Some protein surfaces offer a binder mostly grease, with a few charges set among it. The site studied here, on small nuclear ribonucleoprotein E from green plants, is one of these: a core component of the splicing machinery, it presents oily and aromatic side chains from helices and strands, with acidic and basic residues close by. A binder must cover the grease with well-fitted nonpolar groups, yet answer each charge with its opposite. The binder is a nanobody, which reaches its target mainly through three loops, CDR1, CDR2 and CDR3. Every structure and every effect described below is computed, not measured in a laboratory.

Target sequence: MATRVQKIMTQPINLIFRFLQSKQRILVWLYEQPDSRIEGRIIGFDEYMNLVLDDAEEVSVKRKTRKPLGRILLKGDNITLMQTVKQQ
Starting nanobody sequence: QVQLQESGGGLVQAGGSLRLSCAVSGSVSGIIQVDWYRQAPGKQRELVASLFGRSGTNYADSVKGRFTITRDNAKNTVYLQMNSLKPEDTAVYYCHALKTGPGDPRRVNDYWGQGTQVTVSS

Co-folded model of the target and the binder:
Amino acid sequence: MATRVQKIMTQPINLIFRFLQSKQRILVWLYEQPDSRIEGRIIGFDEYMNLVLDDAEEVSVKRKTRKPLGRILLKGDNITLMQTVKQQ
Amino acid sequence: QVQLQESGGGLVQAGGSLRLSCAVSGSVSGIIQVDWYRQAPGKQRELVASLFGRSGTNYADSVKGRFTITRDNAKNTVYLQMNSLKPEDTAVYYCHALKTGPGDPRRVNDYWGQGTQVTVSS
Repeated sequence: MATRVQKIMTQPINLIFRFLQSKQRILVWLYEQPDSRIEGRIIGFDEYMNLVLDDAEEVSVKRKTRKPLGRILLKGDNITLMQTVKQQ
Repeated sequence: QVQLQESGGGLVQAGGSLRLSCAVSGSVSGIIQVDWYRQAPGKQRELVASLFGRSGTNYADSVKGRFTITRDNAKNTVYLQMNSLKPEDTAVYYCHALKTGPGDPRRVNDYWGQGTQVTVSS
């Protein structure tokens, strides 16, 4: 079965909290690095959309590589776009 | 290093109330979030309530409207007010904190208290 990624462009805070509760992994597009993504599971966030991601990975789109990051704080002003990752 | 110490657990009848306290000591700078988790026998630990930023709060659906998380910054203490308690709220309740590490503000560590038992009898 093919892996599917659901796109989420801009989300109200209530939906982000539901991702936290459901332990969904998300794929985050970065403002300053268009070829790089961060994938991880939301375990915390605030009203400014700063996110704490667990089991995070930096994903290089061009090189198709992944670099494990562990648990990180991602500043909300670096986020362009968030997508759910249906499998995994 | 941060230390978390819970208190306020105990035995209470259904419909009753308890207030849990989590005293936070040590190096508190860089704490970004404090949470309450609980773990019932035979179940996985689950998030109950979170307090983040200045005043941001979130609650699990099962406790929304009954539980309230608050903070007293002067005492470095986070509270969980639990009202209208049900037998299914019986669990060990854990205080949890997320804190940025020294030297790399992107790195986040977590810290756990030892837990406090809450038992709700019918």

Residues are numbered sequentially along each chain. On the target, the grease includes I13, F17, L20, I43, F45, V52, L69, I72 and L73; the charges include D46, E47, R71 and K75. Each step changes the working design, the best found so far, and a substitution is kept only if the prediction improves.

The first step is R106→E, in CDR3 of the binder. The starting complex has no reliably placed pose, so what R106 touches cannot be read. Following R106→E, the modelled binder–target complex shows improved binding, and E106 is carried forward. Its backbone now hydrogen-bonds with the backbone of target L73. That bond does not involve the side chain, so the benefit may lie in the reversed charge.

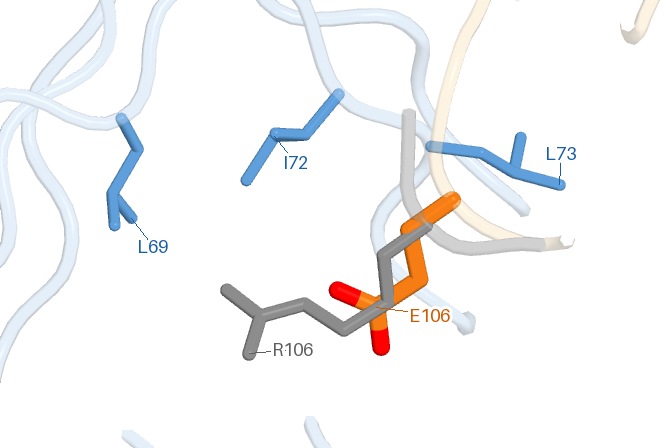
Close-up of R106→E with target residues L69, I72 and L73; the old side chain is gray, the new one orange and the target blue. Each close-up shows one of several predicted models, with close polar atoms joined by dashes; the discussion ignores those that don't recur across predictions.

Next comes N58→D in CDR2. In the working design, N58 hydrogen-bonds to target N14 and rests against F17. The N58→D variant is predicted to bind the target worse, and N58 stays. D58 has no dependable placement. Aspartate is close to asparagine in size but carries a negative charge, which is probably unwelcome beside an aromatic ring.

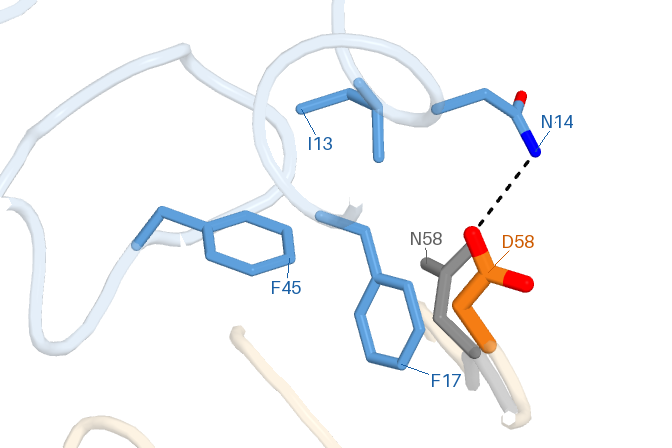
Close-up of N58→D with target residues I13, N14, F17 and F45.

The third step pairs Y59→H in CDR2 with R107→L in CDR3. Y59 makes only slight contact with target F17 and Q21, and R107 only grazes L69 and R71. The Y59→H/R107→L variant shows much poorer predicted binding, so both substitutions are dropped. Neither new residue is placed with confidence, and the pair cannot be separated: the loss may come from either one.

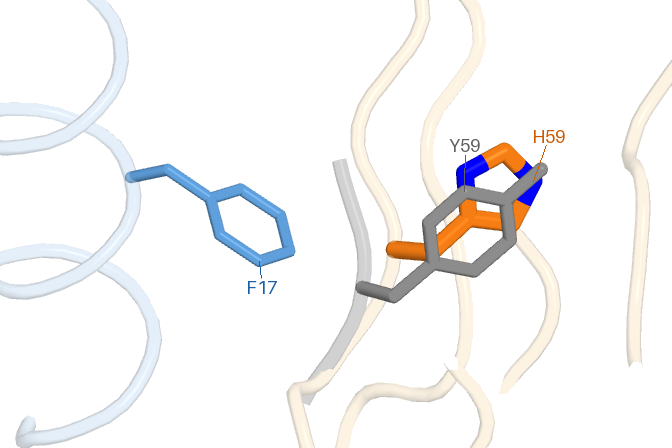
Close-up of Y59→H with target residue F17.

Here L98→V/T100→S, both in CDR3, is examined. L98 packs against target I43 and V52, while T100 lightly touches L73. Predicted binding to the target is strongly diminished by the pair, and the working design stands. The model gives no trustworthy pose for V98 or S100. Both are smaller than the residues they replace, so lost nonpolar contact is a reasonable suspicion, though the shares are unknown.

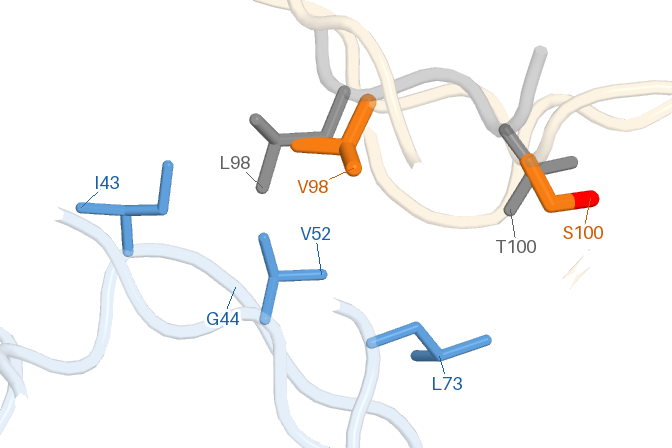
Close-up of L98→V/T100→S with target residues I43, G44, V52 and L73.

The same leucine is tested alone with L98→E, against the same I43 and V52 contacts. Per the model, L98→E probably lowers affinity for the target by a large margin, and L98 is retained. E98 has no settled position. The likely reason is simple: a charged side chain is a poor partner for isoleucine and valine.

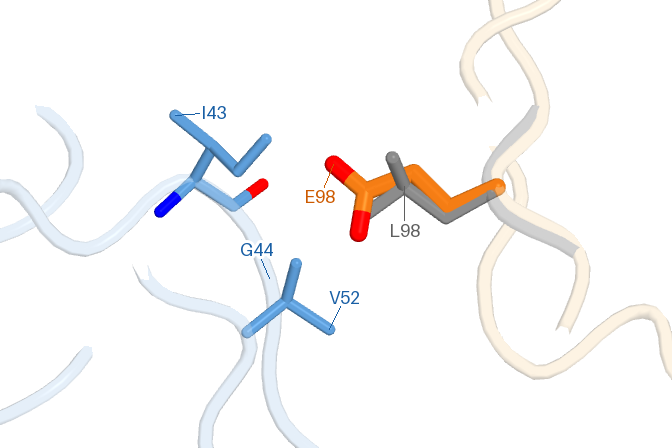
Close-up of L98→E, the variant laid onto the earlier design's pose, with target residues I43, G44 and V52.

Y59→W now tests position 59 by itself. Y59 still makes only its slight contact with target F17 and Q21. The Y59→W variant is predicted to be a weaker binder than the working design, and is set aside. W59 cannot be placed reliably, and the contacts do not explain the loss; tryptophan's extra bulk is one possibility.

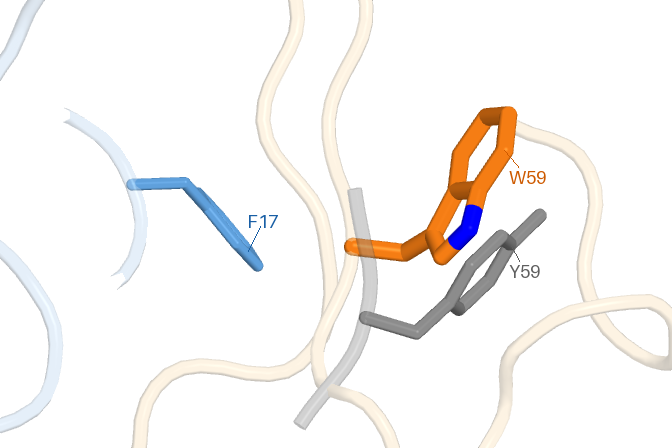
Close-up of Y59→W with target residue F17.

The seventh step joins Q33→Y in CDR1 to Y59→I in CDR2. Q33 packs on target G44, and its side chain hydrogen-bonds to the backbone of F45; Y59 has its usual faint touch on F17 and Q21. Following Q33→Y/Y59→I, the complex shows badly impaired binding in the model, and neither change is kept. No confident pose survives for either residue. Losing the Q33 hydrogen bond may contribute, but the pair hides each one's share.

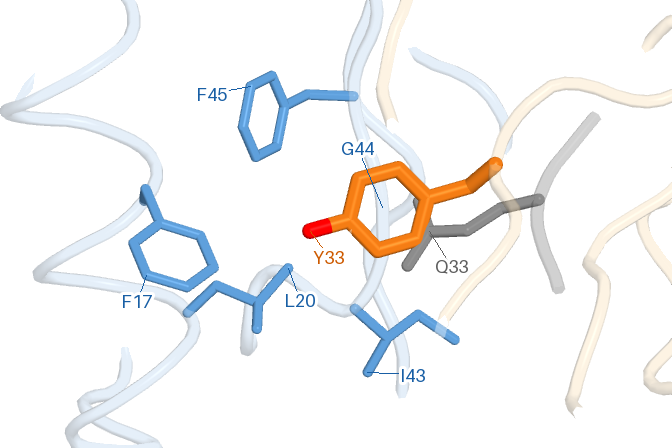
Close-up of Q33→Y with target residues F17, L20, I43, G44 and F45.

Step eight combines F52→M in CDR2 with R107→Y in CDR3. F52 packs on target I13, F45, D46 and E47; R107 only brushes L69 and R71. The F52→M/R107→Y variant is predicted to bind the target far better, and becomes the working design. The whole pose shifts. M52 now packs on G44, F45, D46, N50 and V52, and Y107 on L69 and I72. Elsewhere, binder I32 gains L73, N58 gains L20, and the Q33 hydrogen bond moves from the backbone of F45 to that of I43, while binder L47 gives up F17 and L20. An aromatic ring plausibly suits L69 and I72 better than arginine's charge does, but the credit belongs to the pair.

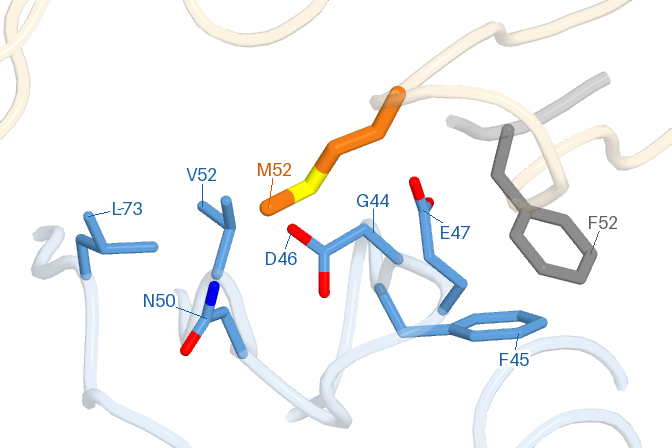
Close-up of F52→M with target residues G44, F45, D46, E47, N50, V52 and L73.

G56→F follows, also in CDR2. Having no side chain, G56 does little more than graze target F45 and D46. The G56→F variant shows better predicted binding, and F56 is carried forward. It packs on I13, F45, D46 and E47, the same four residues F52 covered before the pose shifted. The backbone of S55 also gains a hydrogen bond to E47; M52 picks up L20 but leaves D46 and N50, and I32 trades L73 for V52. The added aromatic surface is the probable source of the gain.

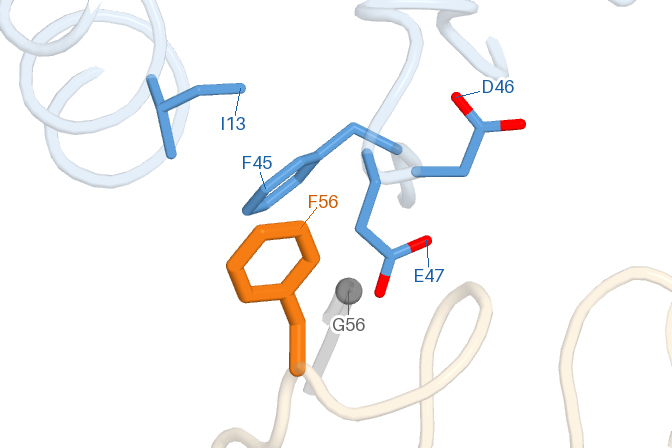
Close-up of G56→F with target residues I13, F45, D46 and E47.

Here P105→F, in CDR3, is examined. P105 packs on target I72. Predicted binding to the target is diminished by the change, so P105 remains. F105 finds no lasting contact with the target, and binder R54 loses its packing on E47. Being larger and more oily does not help a side chain that fails to land on the surface; the bulkier ring probably does not fit where proline does.

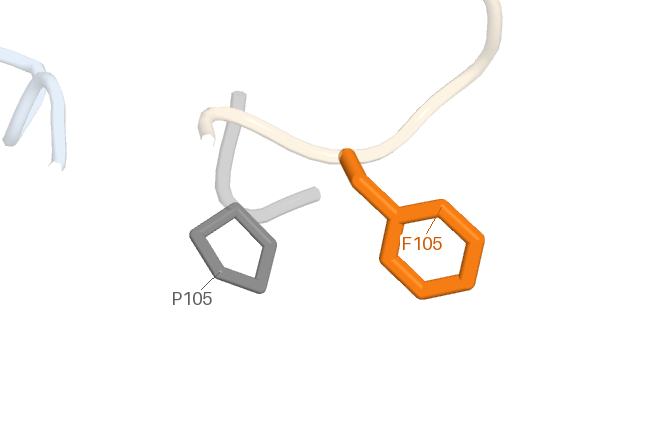
Close-up of P105→F, the old binder laid onto the new pose; no target residue is close enough to be drawn.

D110→Q removes a charge from CDR3. D110 forms a salt bridge with target R71. Per the model, D110→Q probably lowers affinity for the target greatly, and D110 is kept. Q110 has no believable placement. Glutamine is polar but neutral, so it cannot replace the salt bridge, which likely accounts for much of the loss.

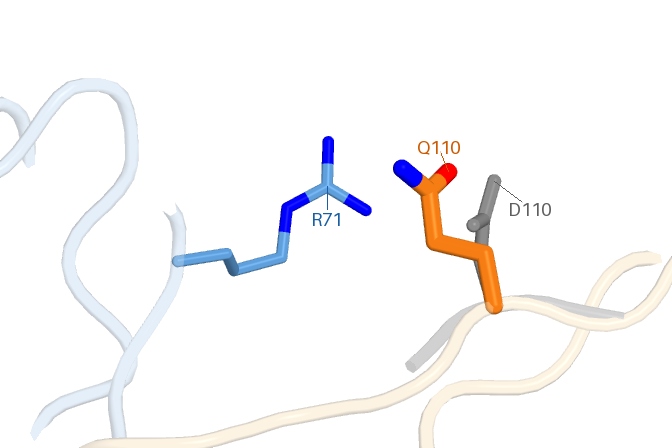
Close-up of D110→Q, the variant laid onto the earlier design's pose, with target residue R71.

The next pair is Q33→L in CDR1 and F56→N in CDR2. The side chain of Q33 hydrogen-bonds to the backbone of target I43; F56 packs on I13, F45, D46 and E47. The Q33→L/F56→N variant is predicted to be a much weaker binder than the working design, which stands unchanged. L33 only skims I43 and G44, and N56 keeps F45 alone. The S55 hydrogen bond to E47 and the R54 packing there also vanish. A lost hydrogen bond and a lost aromatic ring both plausibly matter, in unknown proportion.

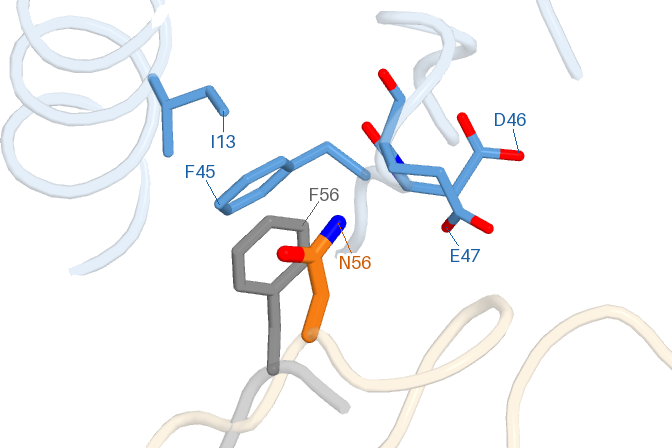
Close-up of F56→N with target residues I13, F45, D46 and E47.

E106→R returns position 106 to its original residue, now in the improved pose. Here E106 bonds backbone to backbone with target L73, packs on L73, and forms a salt bridge with K75. Following E106→R, the complex shows severely impaired binding in the model, and E106 stays. R106 keeps only the backbone bond. T100 and P105 lose their packing on L73 and I72, although L98 gains I43. Arginine shares K75's positive charge, so repulsion probably replaces attraction.

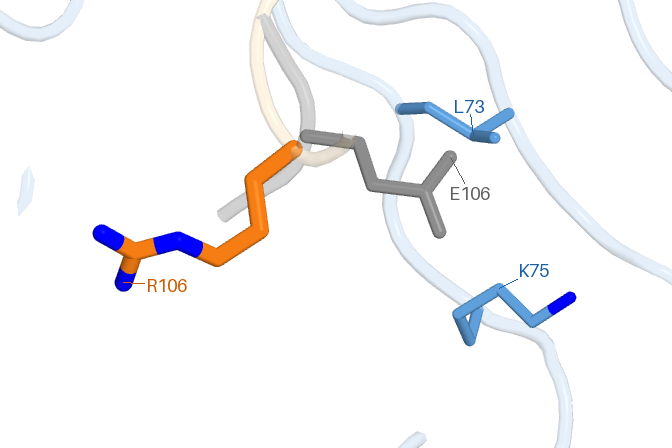
Close-up of E106→R with target residues L73 and K75.

The same reversal is then joined to F56→S. F56 packs on target I13, F45, D46 and E47, and E106 has the contacts just described. The F56→S/E106→R variant is predicted to bind the target far worse, and is discarded. S56 barely reaches E47, and R106 again holds only the backbone bond; the Q33 hydrogen bond to I43 is lost too. E106→R alone is already very damaging, so the cost of F56→S cannot be read here.

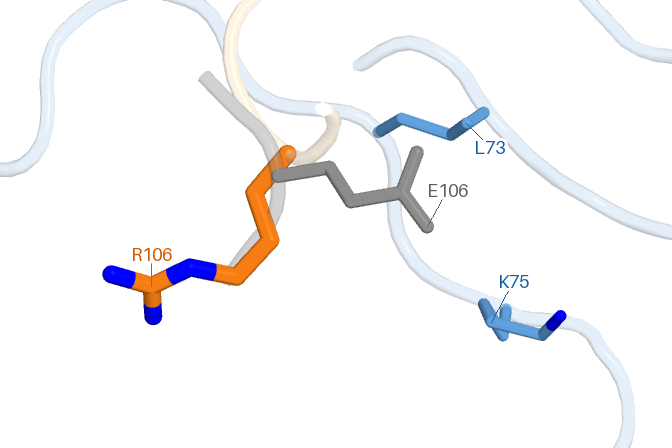
Close-up of E106→R with target residues L73 and K75.

L98→F revisits CDR3. In the current pose, L98 packs on target R71. The L98→F variant shows poorer predicted binding, and L98 is retained. Yet F98 packs on I43, V52 and R71, more residues than before. The contacts do not explain the result, a reminder that more contact is not always better.

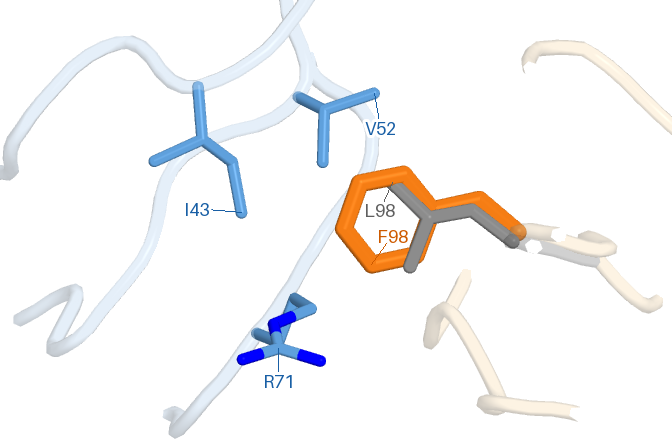
Close-up of L98→F with target residues I43, V52 and R71.

Here Q33→Y is examined alone. The side chain of Q33 hydrogen-bonds to the backbone of target I43. Predicted binding is greatly diminished by the substitution, and Q33 stays. Y33 has no clear pose. Tyrosine is polar too, but much bulkier, and probably cannot take glutamine's place.

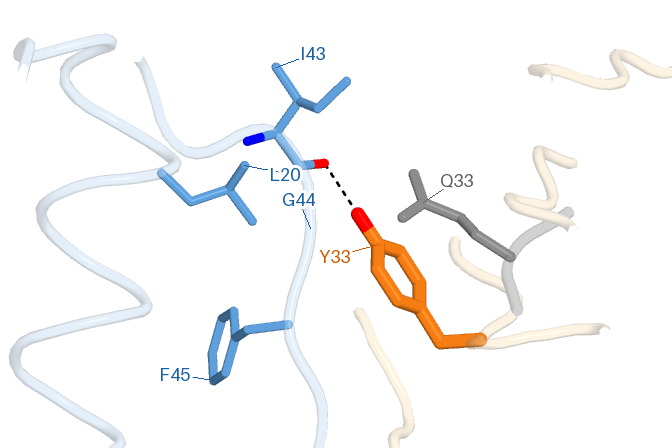
Close-up of Q33→Y with target residues L20, I43, G44 and F45.

The best design overall is therefore the one carrying M52, F56, E106 and Y107, predicted to bind far better than the start and, unlike it, with a confident interface.

Final nanobody sequence: QVQLQESGGGLVQAGGSLRLSCAVSGSVSGIIQVDWYRQAPGKQRELVASLMGRSFTNYADSVKGRFTITRDNAKNTVYLQMNSLKPEDTAVYYCHALKTGPGDPEYVNDYWGQGTQVTVSS

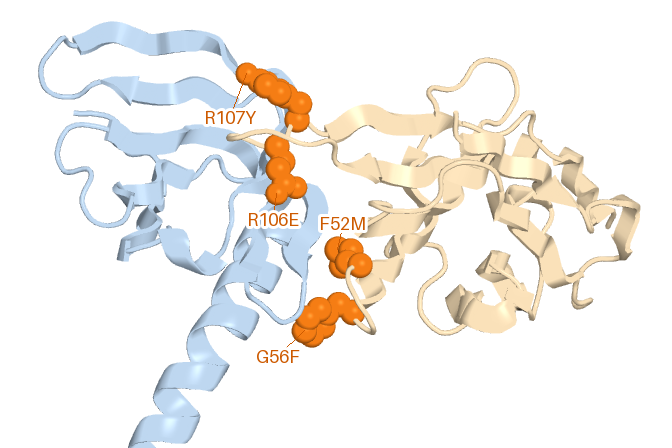
The whole final complex, target pale blue and binder pale orange, with the side chains that differ from the start as orange spheres.

What does this target want from a binder? The predictions favor matched charges first. Position 106 wants an acid facing K75: glutamate beats arginine whichever way the swap is made. Position 110 wants aspartate for R71, and a neutral stand-in is costly.

Over the grease, they favor shape as much as oiliness. Position 56 gains from phenylalanine over I13 and F45; asparagine and serine fail there, but only in company. M52 and Y107 work well together, on G44 and F45 and on L69 and I72 respectively, though neither is proven alone. Leucine is the best residue tried at 98, and proline beats phenylalanine at 105.

Position 33 wants glutamine, bonded to the backbone of I43. Position 58 favors neutral asparagine, which in the final pose packs on F17 and L20 and hydrogen-bonds to Q21; aspartate was tried only in the earlier pose. Y59 is best left alone, for reasons the contacts do not show. Above all, avoid placing positive charge near K75, removing the partner of R71, or adding bulk merely because the surface is oily.